Engineer: A tryptophan sits on a helix in the middle of this site, among hydrophobic side chains, with an arginine-bearing loop nearby. The target is an SCP2 domain-containing protein from Betaproteobacteria: MKKTTTKKVAGEETGVPAQLKALFRSFSKLAEQAGEGRPLLRGLRVAHDPTADRFVVVHAGSRVEFVLTITGDSATRHAEVECRAMDTAGATEASPIASFQFDERGVITESTVSELANEKVDITSGAWSVVAAVLWKNMHAQV

The starting design is a 77-residue minibinder: RIRELLELVRRTFPDFEEIRRRALPVFRRSPPGEPLSEADRAELDRIFEESGDYEFLRYFVLWNLPELQAYAREEAQ

Analyst: That tryptophan is the target's W136, and the binder meets it with helices 1 and 4. All structures and binding effects here are computed predictions, not laboratory measurements.

Engineer: Is the binder mutation W63->Q, in helix 4, likely to hurt the interaction?

Analyst: Yes, the predicted damage is large. W63 lies against the target's V113, A133, W136 and K137 and hydrogen-bonds to E115. With glutamine, no reliable binding mode emerges, so this design may depend on the ring's coverage. The start remains the parent sequence.

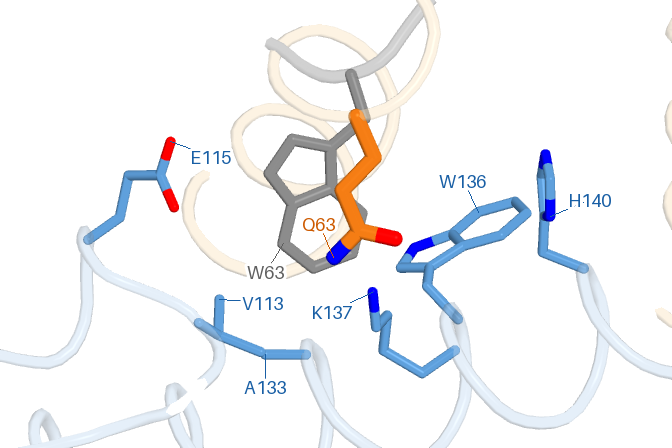
W63->Q near the target's E115, W136 and K137, with the old side chain gray, the new one orange and target residues blue. Here and below, any dashes link polar atoms that lie close in one sampled model; the text follows the consensus of the predictions, so the two can differ.

Engineer: Label F60->Y, also in helix 4, as gain, loss or neutral.

Analyst: A large predicted loss. F60 rests on the target's W136, and the variant has no dependable placement. The added hydroxyl may suit that nonpolar contact poorly. F60 stays.

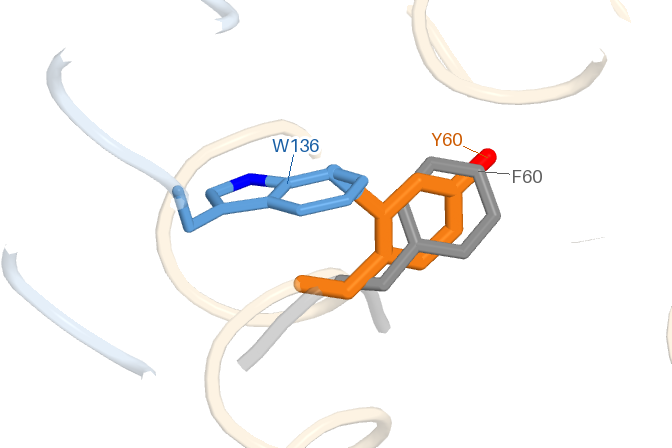
F60->Y beside the target's W136.

Engineer: Does F56->W, one turn earlier, gain affinity?

Analyst: No, predicted affinity falls sharply. F56 sits among the target's L40, A132, W136 and M139. The variant's position is uncertain, plausibly because the larger ring does not fit. F56 stays.

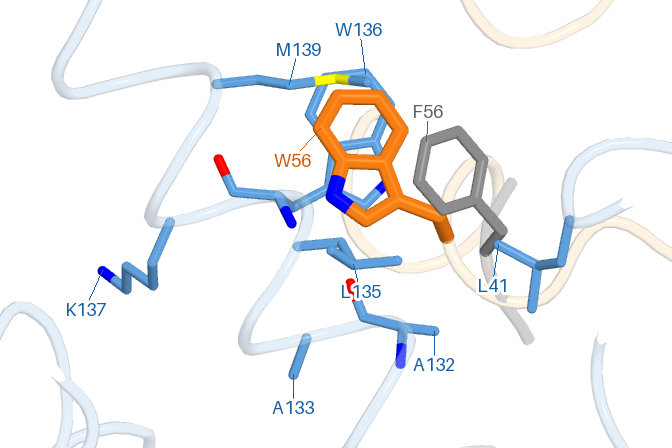
F56->W laid onto the earlier design's pose, among the target's L41, A132, L135, W136 and M139.

Engineer: Any binding benefit from E4->A in helix 1 together with D15->E in helix 2?

Analyst: Yes, a predicted benefit. Position 4 still touches the target's V143. E15 keeps the salt bridge to R42 and also reaches P39. The binder's F56 gains L135, while G52 loses its hydrogen bond to R38 and D53 leaves P39. Neither mutation can be credited alone, and both enter the parent sequence.

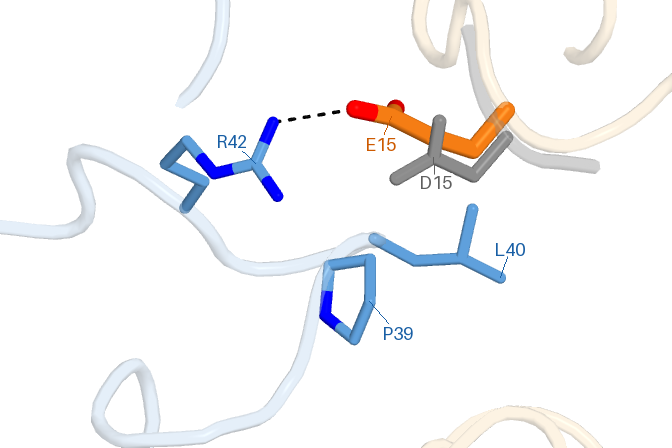
D15->E near the target's P39, L40 and R42.

Engineer: Does L57->A, in helix 4, give the target a stronger partner?

Analyst: No, a weaker one is predicted. L57 leans on the target's L40, which alanine cannot steadily reach. The binder's I19 also loses L40, and F56 loses L41 and L135, suggesting that leucine supports the surrounding hydrophobic cluster. L57 stays.

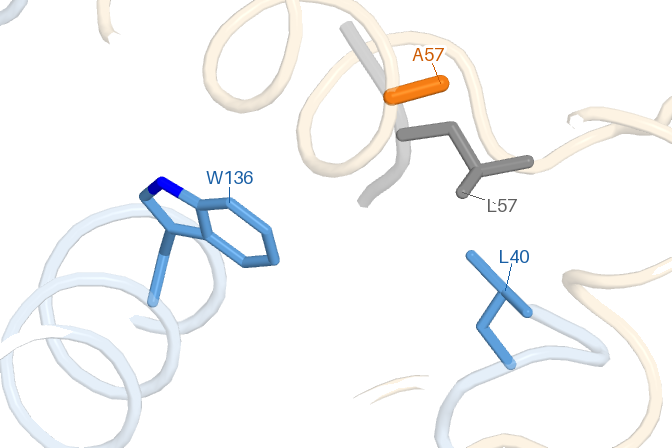
L57->A with the target's L40 and W136.

Engineer: Explain what F13->Y, in the loop after helix 1, does to binding.

Analyst: It enhances predicted binding. The ring keeps its contacts with the target's L40, H59 and M139, and the hydroxyl adds a hydrogen bond to H59. That probably outweighs the binder's T12 slipping off M139. Y13 joins the parent sequence.

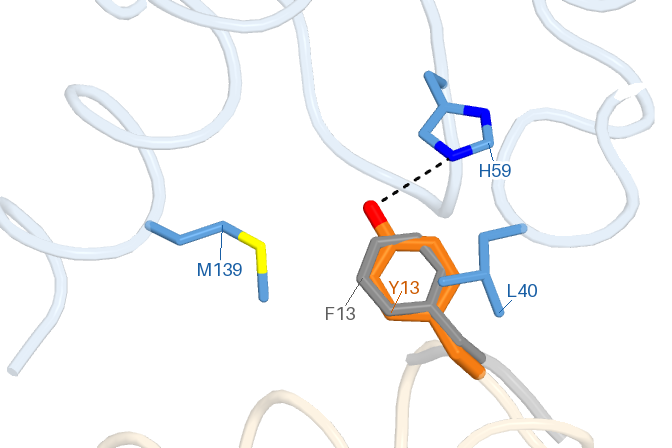
F13->Y among the target's L40, H59 and M139.

Engineer: Is E15->Q likely to hurt?

Analyst: Yes, it is expected to hurt badly. Glutamine touches the target's L40 and hydrogen-bonds to the P39 backbone, but the R42 salt bridge disappears. The side chains are similar in size, which points to the missing charge. E15 stays.

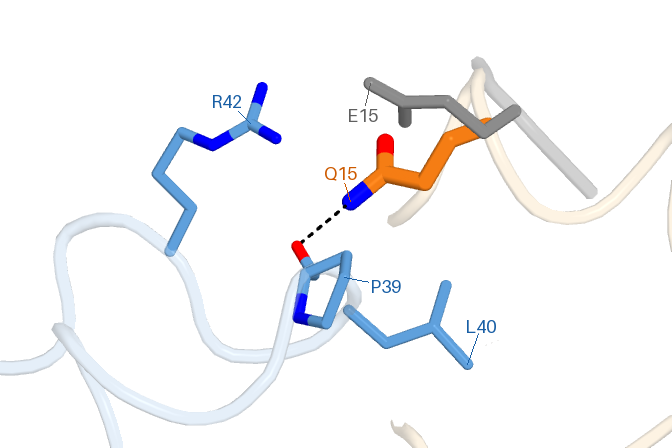
E15->Q near the target's P39, L40 and R42.

Engineer: Gain, loss or neutral for F60->V?

Analyst: A large predicted loss, with no trustworthy complex. Valine is probably too short to replace the ring against the target's W136. Given the tyrosine result, this spot seems to need both reach and a nonpolar tip. F60 stays.

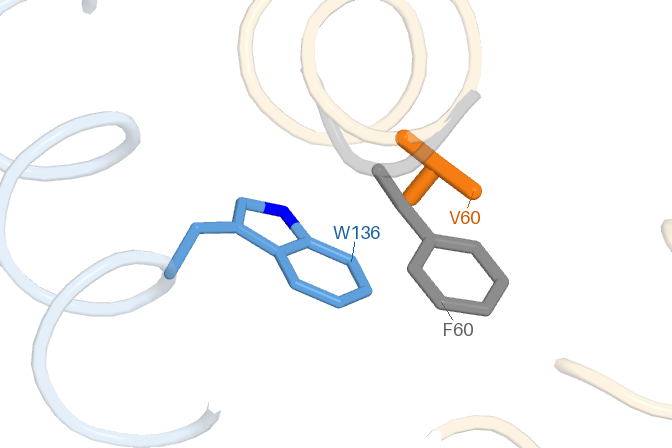
F60->V beside the target's W136.

Engineer: Does W63->Q gain affinity on the current parent sequence?

Analyst: Yes, predicted affinity improves. Q63 gives up tryptophan's contacts with the target's V113, W136 and E115, but keeps K137 and hydrogen-bonds to the A133 backbone. The binder's Y59 gains L116 and a hydrogen bond to the E115 backbone, and T12 regains M139.

The same mutation fares very badly on the starting design. Perhaps A4, Y13 and E15 now secure the binder enough to make the ring dispensable, though the contacts do not establish that. Q63 is carried forward.

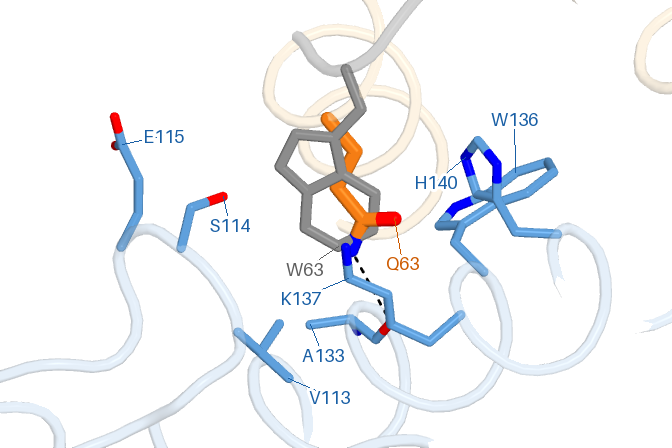
W63->Q near the target's E115, A133, W136 and K137.

Engineer: Any benefit from G52->S, in the loop before helix 4?

Analyst: None, it is a severe predicted liability. G52 only grazes the target's G37, R38 and P39, so its contacts do not explain why the variant finds no convincing placement. The loop may need glycine's small size or backbone freedom. G52 stays.

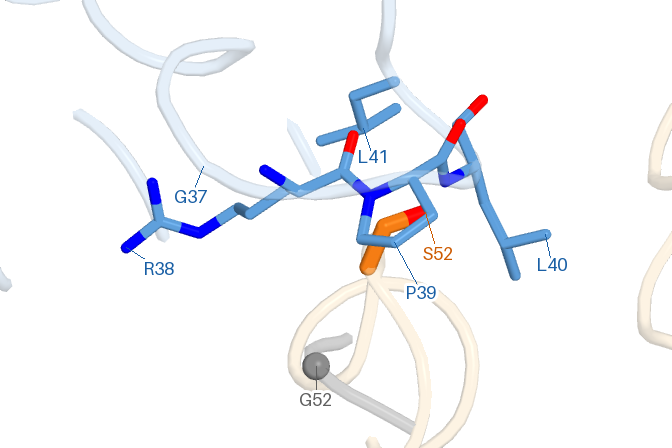
G52->S laid onto the earlier design's pose, near the target's G37, R38 and P39.

Engineer: Does Y59->I, in helix 4, make a stronger partner?

Analyst: Yes, a stronger one is predicted. Isoleucine loses the target's L116 and the E115 backbone bond, but still touches E115, S129, A132 and A133 and adds W136. The binder's R58 gains a salt bridge to E119 and a hydrogen bond to S129, and Q63 bonds to E115. The compact side chain may let these neighbors settle closer. I59 enters the parent sequence.

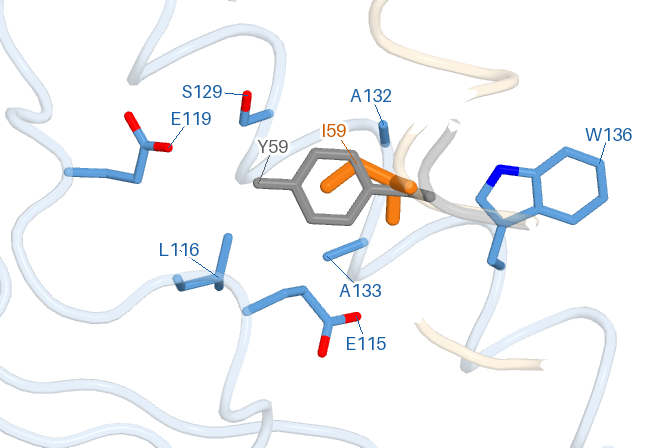
Y59->I among the target's E115, E119, S129, A132, A133 and W136.

Engineer: What does E15->Y do to binding?

Analyst: It greatly impairs predicted binding. Tyrosine touches the target's P39 and hydrogen-bonds to R42, but cannot form the salt bridge. As with glutamine, a neutral hydrogen bond seems a poor substitute for the charge pair. E15 stays.

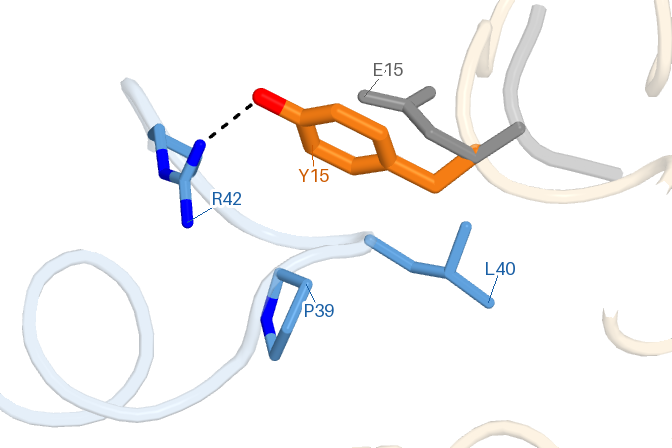
E15->Y near the target's P39, L40 and R42.

Engineer: Is I59->L likely to hurt?

Analyst: Yes, heavily, according to the prediction. Leucine keeps the target's E115, S129 and A132 but loses A133 and W136, and the binder's R58 loses its bonds to E119 and S129. The two residues are isomers, so shape probably matters more than hydrophobicity. I59 stays.

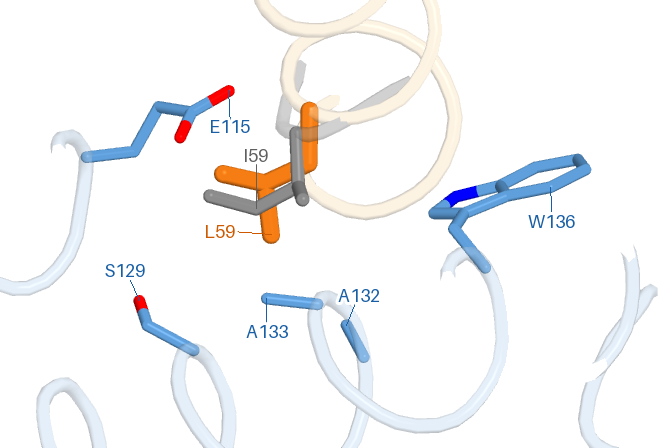
I59->L among the target's E115, S129, A132, A133 and W136.

Engineer: How would you label D53->E, in the loop before helix 4?

Analyst: A predicted loss. D53 nestles against the target's R38, P39 and L40 and hydrogen-bonds to the L40 backbone. Glutamate keeps all that, adding an R38 salt bridge and a bond to the L41 backbone, while the binder's Q63 loses its A133 bond. The contacts do not readily explain the decline, though the longer side chain may shift the binder. D53 stays.

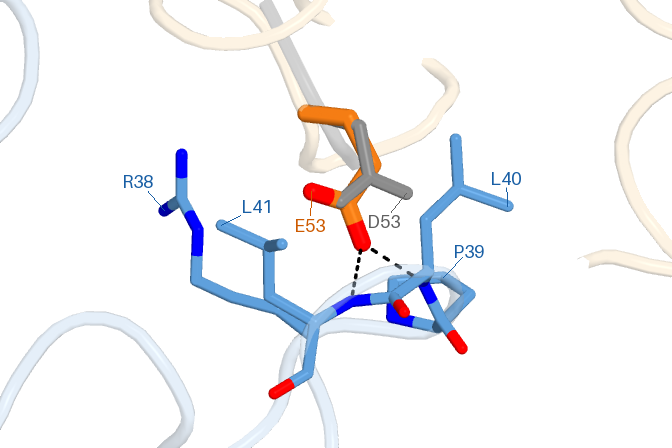
D53->E beside the target's R38, P39, L40 and L41.

Engineer: Is F56->I a gain-of-affinity mutation?

Analyst: No, it reduces predicted affinity. Isoleucine keeps the target's L40, L41, A132 and W136 and picks up R38, but loses L135. The binder's I59 also loses E115 and A132. With tryptophan faring poorly too, phenylalanine seems the closest fit to this pocket, and it stays.

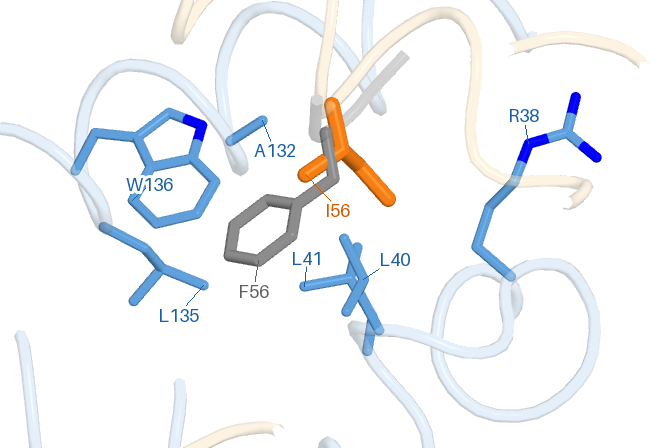
F56->I among the target's R38, L40, L41, A132, L135 and W136.

Engineer: Any benefit from D53->V?

Analyst: None, it is a large predicted liability, and the complex becomes uncertain. Valine's side chain cannot accept a hydrogen bond from the target's L40 backbone. Together with the glutamate result, this suggests a need for something both short and polar. D53 stays.

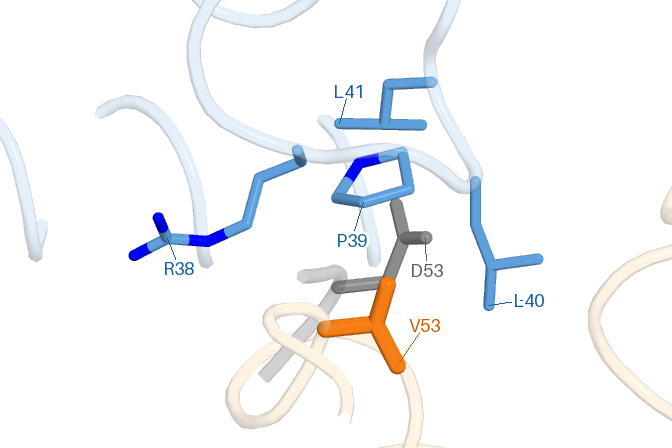
D53->V beside the target's R38, P39, L40 and L41.

Engineer: Which design comes out best overall?

Analyst: The one carrying E4->A, F13->Y, D15->E, Y59->I and W63->Q. Its modelled interface is confident, and it is predicted to bind far better than the start: RIRALLELVRRTYPEFEEIRRRALPVFRRSPPGEPLSEADRAELDRIFEESGDYEFLRIFVLQNLPELQAYAREEAQ

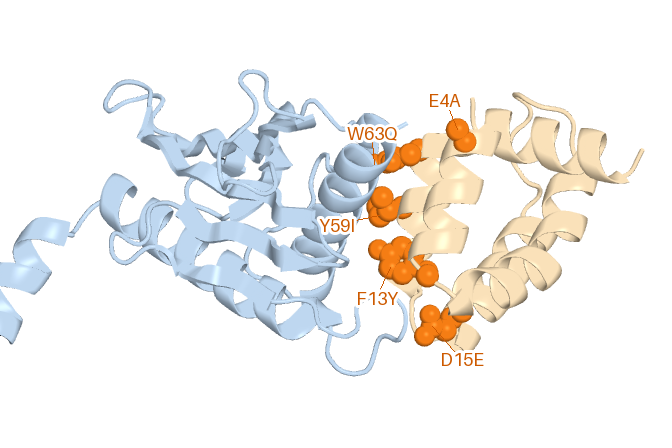
The whole final complex, with the target pale blue, the binder pale orange and side chains that differ from the start as orange spheres.

Engineer: What does this target want from a binder?

Analyst: The predictions favor a closely fitted hydrophobic center around the target's W136 and L40, supplied by the binder's F56, L57, I59 and F60, with helix 1 covering M139. Around it, they favor matched polar partners: tyrosine at 13 for the target's H59, an acid at 15 for R42, and aspartate at 53 for the L40 backbone. Glycine is preferred at 52. Glutamine at 63 is favored only in the later background, so one step's verdict need not transfer to another parent sequence.

They argue against resizing F56, trimming L57, tyrosine or valine at 60, leucine at 59, and a neutral residue at 15. Extra contacts alone do not ensure better predicted binding, as glutamate at 53 shows.